# An antibody Fv modelled against a Paenibacillus ADP-ribose pyrophosphatase

The target is an ADP-ribose pyrophosphatase from Paenibacillus, or possibly one domain of it. The site consists largely of loops and strands, with histidines and acidic residues on its surface. Every structure and binding effect described here is a prediction, and nothing has been measured.

Target sequence: MIKEEQPHKYHVLARGVILTDNHLLVAHCIGMDNTFLPGGHVEFHESIRTSLYREINEELGLISEVGPYIGAVEAEHEDEGTYHQEINHIFITKLENADYRKNPESKESHLEFYWIPINEMDRHNLLPQPMRKIIENYINDVEGPFFESTFEEV

Starting Fv: VH: EVKLEESGGGLVQAGGSMKLSCVASGFTFSDYLMNWVRQSPEKGLEWVAEIWRERSNYATHYAESVKGRFSISRDDSRSTVYLQMNNLRAEDTGIYYCTRMHPLGKNGEDYWGQGTSVTVSS VL: DIVLTQSPASLAVSPGQRATISCRPSESVSSDEIYFMNWFQQKPGQPPKLLIYAASKLESGVPARFTGSGSGTDFSLNIHPMEEDDIAMYFCQQSKLVHRTFGGGTKLEIK

Numbering runs sequentially along each chain rather than following an antibody scheme. Antibody residues are marked VH or VL, and unmarked residues belong to the target. Each mutant is compared with the parent, the best design up to that point.

## Contacts around Ile30, Ser109 and His110

The first mutant combines VH Leu33Ser with VL Lys96Val, Leu97Ile and Arg100Ala, and is much less likely to bind, by the model. In the parent, VH Leu33 of CDR-H1 rests on Ile30. In CDR-L3, VL Lys96 pairs its backbone with that of Ser109, which VL Leu97 and Arg100 only graze. The mutant has no reliable placement, so the cause cannot be traced, and the starting Fv remains the parent.

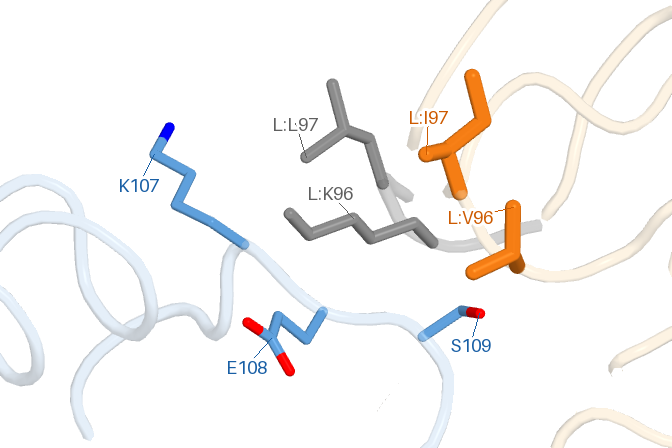
VL Lys96Val and Leu97Ile near Lys107, Glu108 and Ser109, with old side chains in gray, new ones in orange and target residues in blue. Each close-up shows one of several predicted models, with close polar atoms joined by dashes; a bond that most other predictions lack is treated as absent in the text.

With VH Trp52Tyr, Ser56Tyr and Gly105Gln plus VL Lys96Tyr, computed binding goes down sharply. In the parent's CDR-H2, VH Trp52 lies against Ile30, Ser106, Leu111 and Glu112, and VH Ser56 hydrogen-bonds to Glu112. VH Gly105 of CDR-H3 skims the target, and VL Lys96 pairs with Ser109. Larger side chains at VH 56 and 105 might crowd the interface, but the model settles on no pose that could show this.

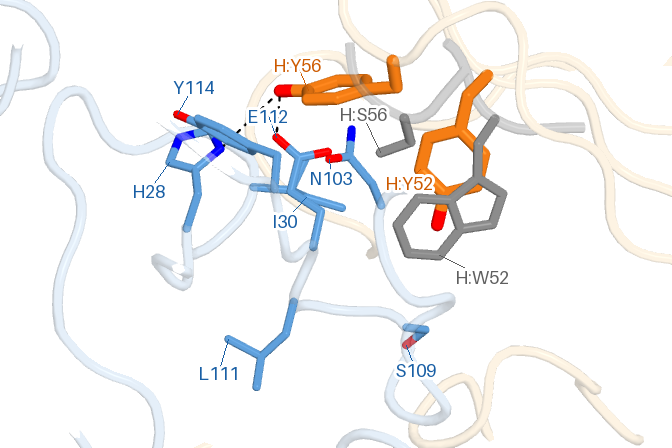
VH Trp52Tyr and Ser56Tyr with His28, Ile30, Leu111, Glu112 and Tyr114.

VL Phe36Lys alone, in CDR-L1, gives a far poorer predicted binder. The phenyl ring sits against His110, whereas the lysine mutant cannot be positioned with confidence. A flexible, charged chain is probably a poor substitute for a flat hydrophobic surface beside the imidazole.

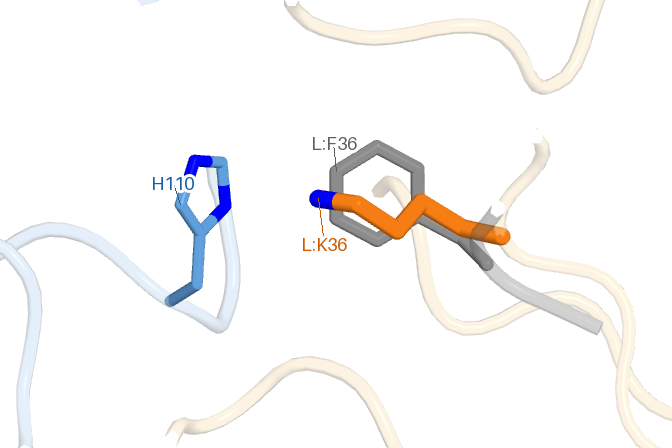
VL Phe36Lys beside His110.

The modelled interaction gets weaker with VH Arg55Phe and Lys106Leu plus VL Lys57Leu and Ser95Thr. VH Arg55 of CDR-H2 hydrogen-bonds to His28 and Asn103, forms a salt bridge with Glu112 and leans on Tyr114. VH Lys106 touches His110, VL Lys57 of CDR-L2 pairs with Glu80, and the VL Ser95 backbone bonds to Ser109. Hydrophobic replacements cannot make those salt bridges, a plausible cost, although the mutant's pose is uncertain. The parent is unchanged.

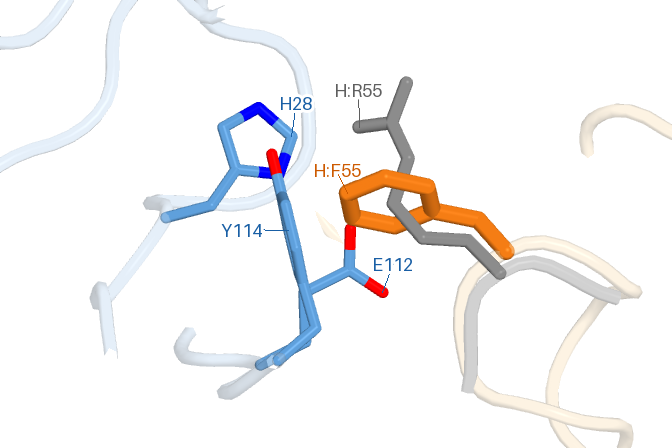
VH Arg55Phe, overlaid on the parent's pose, with His28, Glu112 and Tyr114.

## CDR-H2 and the stretch from Asn103 to Tyr114

VH Trp52Arg is expected to enhance affinity greatly. Where tryptophan offers packing, arginine hydrogen-bonds to the backbone of Glu108, Ser109 and Leu111. Its guanidinium group can donate to several carbonyl oxygens at once, which likely suits this loop better than an aromatic ring does. This mutant becomes the parent.

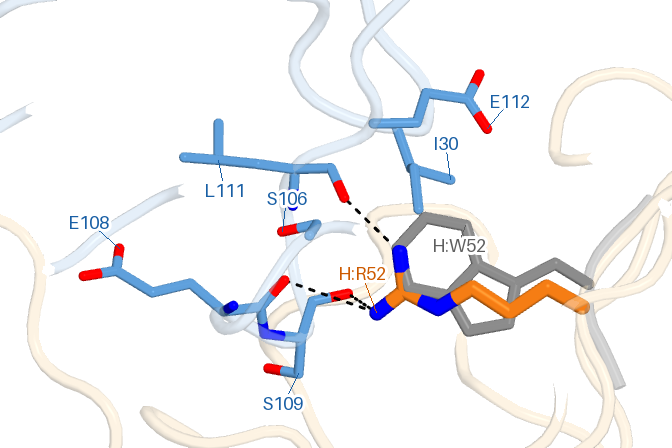
VH Trp52Arg with Ile30, Ser106, Glu108, Ser109, Leu111 and Glu112.

Combining VH Arg52Phe and Arg55Trp with VL Asp32Thr and Phe36Leu makes binding far less likely in the model, and the mutant is dropped. Phenylalanine cannot supply the side-chain hydrogen bonds of VH Arg52. The other mutations replace residues that engage His28 and Tyr114 (VH Arg55), His41 (VL Asp32) and His110 (VL Phe36). No dependable pose emerges, and the effects cannot be separated.

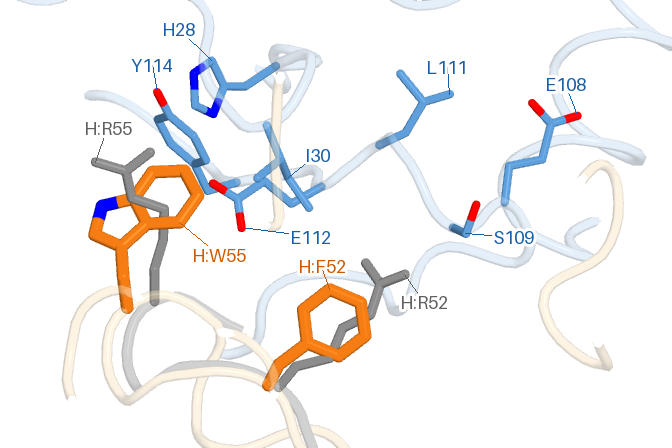
VH Arg55Trp and Arg52Phe, overlaid on the parent's pose, with His28, Glu108, Ser109, Leu111 and Tyr114.

VH Arg55Ile, Pro103Thr and Gly108Asp together yield a much better predicted binder, which becomes the parent. VH Ile55 gives up the hydrogen bond to His28, keeps the packing on Tyr114 and makes a backbone bond to Asn103. In CDR-H3, VH Thr103 packs against Ile30, which proline only brushes, while VH 108 has no stable contact before or after.

Nearby, VH Leu104 shifts from Gly31 to Cys29, and VH Lys106 leaves His110 for a backbone pairing with Gly31. VL Ser31 gains a hydrogen bond to Glu108. A reseated CDR-H3 may contribute, but no single mutation can be credited.

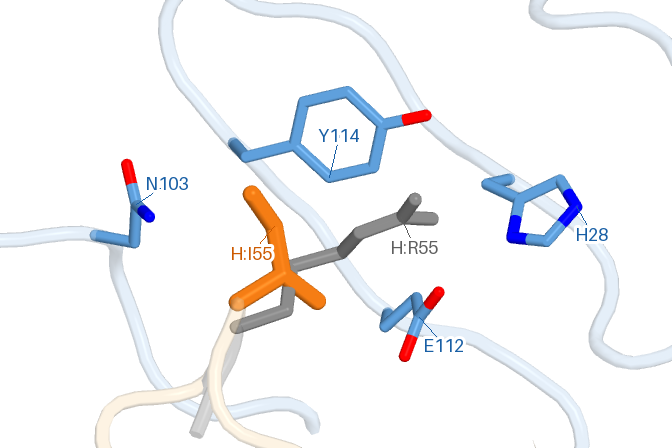
VH Arg55Ile with His28, Asn103, Glu112 and Tyr114.

## CDR-H3 and the surrounding loops

VH Gly105Ser with VL Ser31Thr and Ser95Ala leaves computed binding about level, and the parent stands. VH Ser105 now packs on Gly31, but VH Lys106 loses its bond there. In CDR-L1, VL Thr31 lacks serine's hydrogen bond to Glu108, and VL Asp32 comes close to the like-charged Glu59. VL Ala95 keeps the backbone bond to Ser109, so that contact needs no hydroxyl.

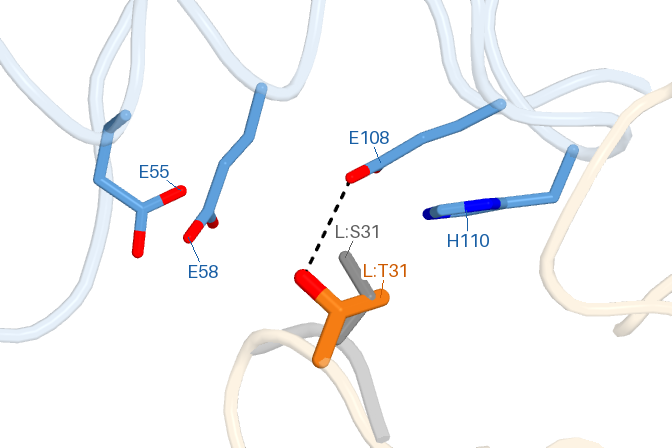
VL Ser31Thr with Glu55, Glu58, Glu108 and His110.

Computed binding goes up with VH Leu33Asn, Asn57Asp and Met101Phe plus VL Val29Ile, and all are carried forward. VH Asp57 of CDR-H2 hydrogen-bonds to the Asn103 backbone, which asparagine scarcely reaches; a carboxylate is a good acceptor for a backbone amide. VH Asn33 loosens the contact with Ile30, and neither VH 101 nor VL 29 steadily touches the target in either form. The new bond is a plausible source of the gain, though it is not tested alone.

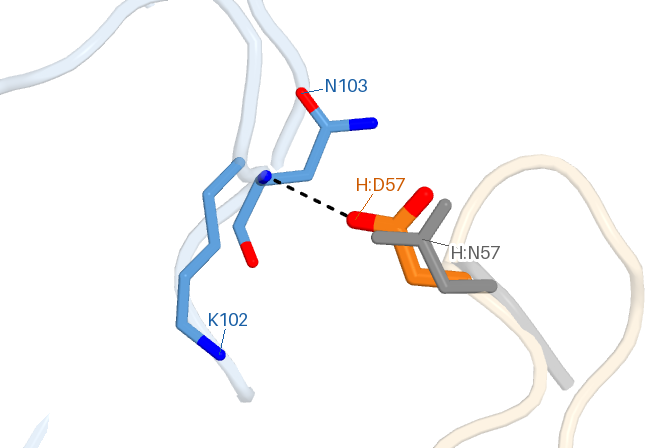
VH Asn57Asp with Lys102 and Asn103.

VH Gly105Asp with VL Ser31Leu and Ser95Pro is expected to reduce affinity, and is not kept. VH Asp105 presses on Gly31, VL Leu31 packs on Glu108 instead of hydrogen-bonding, and VL Pro95 retains the bond to Ser109. VL Glu33 moves from His41 to Lys9. The lost hydrogen bond is an incomplete explanation, since the VL Thr31 mutant loses it without a clear penalty. Added charge or proline's rigidity may also matter.

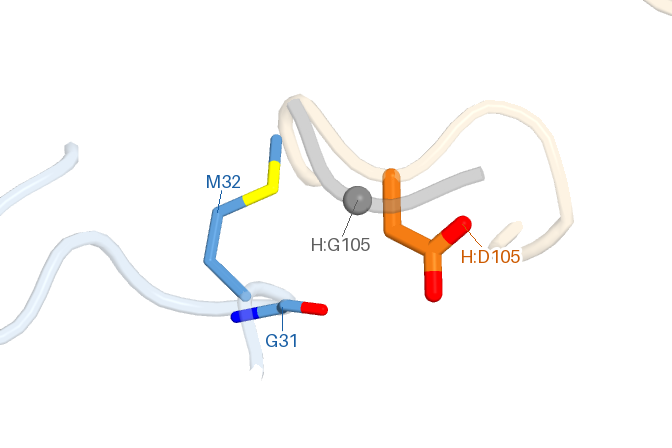
VH Gly105Asp with Gly31 and Met32.

After VH Leu104Tyr, the modelled interaction is essentially unchanged. Leucine packs on Cys29 and His110, while tyrosine only grazes Ile30 and His110. The contacts do not explain why the looser fit is tolerated, and the parent keeps leucine.

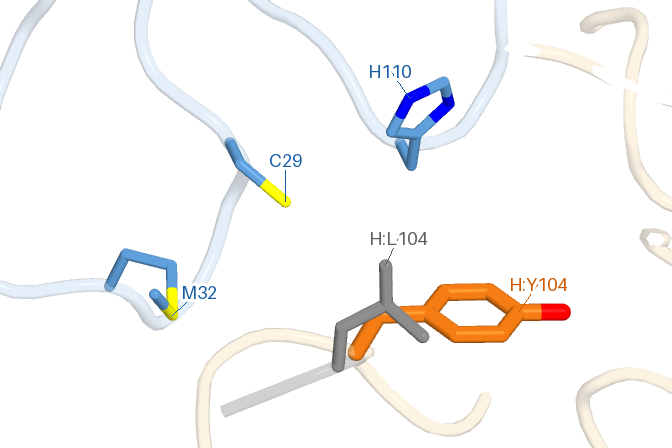
VH Leu104Tyr with Cys29, Met32 and His110.

## The His41 patch and the CDR-H2 side

The mutant carrying VH Ser56Pro with VL Asp32Lys and Ser95Thr is a poorer predicted binder. VL Lys32 still packs on His41 but exchanges the hydrogen bond to it for a salt bridge with Glu43, and it removes a negative charge near Glu55 and Glu59. VL Thr95 keeps the Ser109 bond, and VL Glu33 meets Lys9.

In CDR-H2, VH Pro56 packs on Tyr114, whereas serine lightly touches Glu112, and VH Asp57 adds a bond to Asn103. However, VH Ile55 loses both Asn103 and Tyr114, and VH Arg52 loses Glu108. Proline may distort the loop enough to outweigh the better charge pairing. The parent is retained.

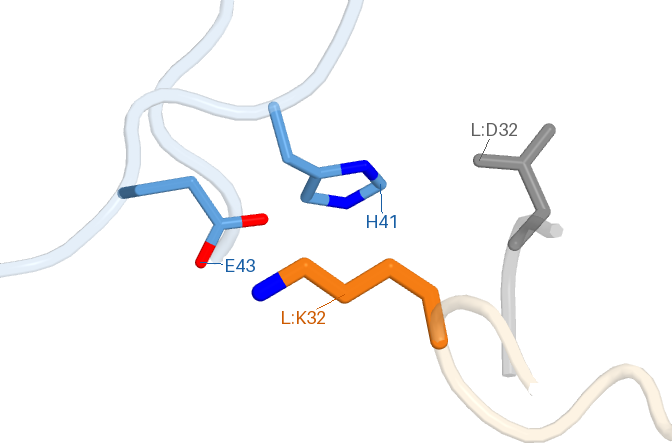
VL Asp32Lys with His41 and Glu43, with the parent overlaid on the mutant's pose.

VL Glu33Ser, in CDR-L1, makes binding neither more nor less likely, by the model, and is not adopted. Glutamate packs on His41, while serine hydrogen-bonds to it and the neighbouring VL Asp32 stops doing so. One bond seems simply to replace the other.

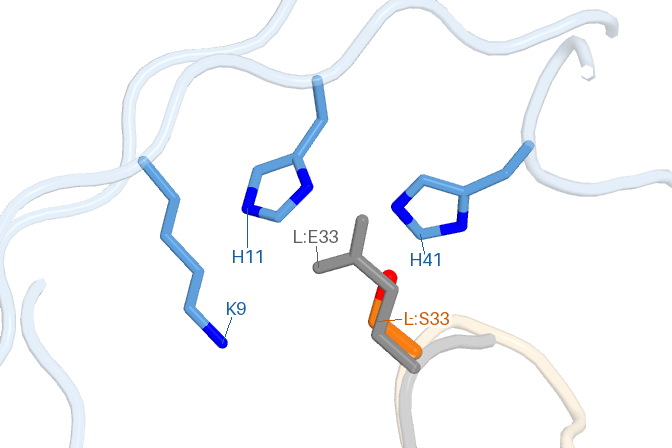
VL Glu33Ser with Lys9, His11 and His41.

With VH Arg52Lys, the modelled interaction weakens. Lysine makes no lasting target contact in place of arginine's bonds to Glu108, Ser109 and Leu111, and VL Val98 loses its packing on Glu108. Because the charge is preserved, arginine's reach and spread of donors appear to be what matters.

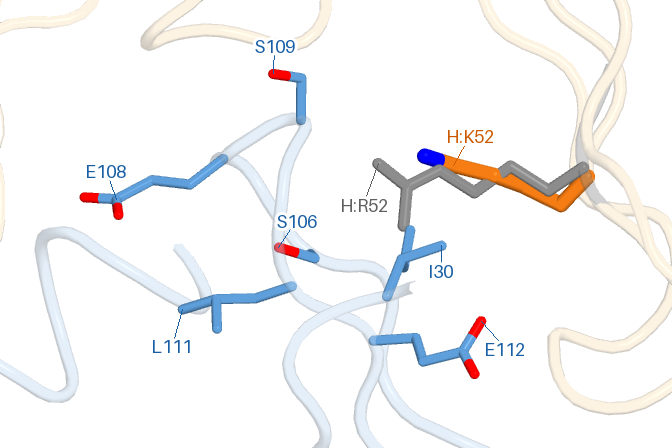
VH Arg52Lys with Glu108, Ser109, Leu111 and Glu112.

## The resulting interface

The best design carries VH Leu33Asn, Trp52Arg, Arg55Ile, Asn57Asp, Met101Phe, Pro103Thr and Gly108Asp, plus VL Val29Ile. It is a far better predicted binder than the starting Fv, with a confidently modelled interface.

Final Fv: VH: EVKLEESGGGLVQAGGSMKLSCVASGFTFSDYNMNWVRQSPEKGLEWVAEIRREISDYATHYAESVKGRFSISRDDSRSTVYLQMNNLRAEDTGIYYCTRFHTLGKNDEDYWGQGTSVTVSS VL: DIVLTQSPASLAVSPGQRATISCRPSESISSDEIYFMNWFQQKPGQPPKLLIYAASKLESGVPARFTGSGSGTDFSLNIHPMEEDDIAMYFCQQSKLVHRTFGGGTKLEIK

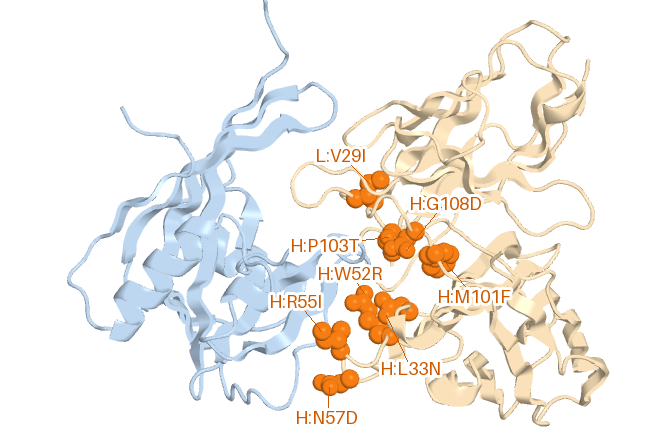
The whole final complex, with the target in pale blue, the Fv in pale orange and side chains that differ from the start as orange spheres.

The predictions most clearly favor arginine at VH 52, bonding to the backbone of Glu108, Ser109 and Leu111, and an aromatic ring at VL 36 against His110. They also favor, with evidence only from combined mutations, a branched hydrophobe at VH 55 on Tyr114, an acceptor at VH 57 for the Asn103 backbone and threonine at VH 103 against Ile30.

Supporting contacts come from VH Arg53 and VL Lys57, which form salt bridges with Glu112 and Glu80, and from the backbone of VL 95, 96 and 98 along Lys107 and Ser109. His41 takes a hydrogen bond from either VL 32 or VL 33, and VH 104 tolerates leucine or tyrosine. The predictions argue against lysine at VH 52 or VL 36, against aromatics at VH 52 and, more tentatively, against proline at VH 56 or VL 95.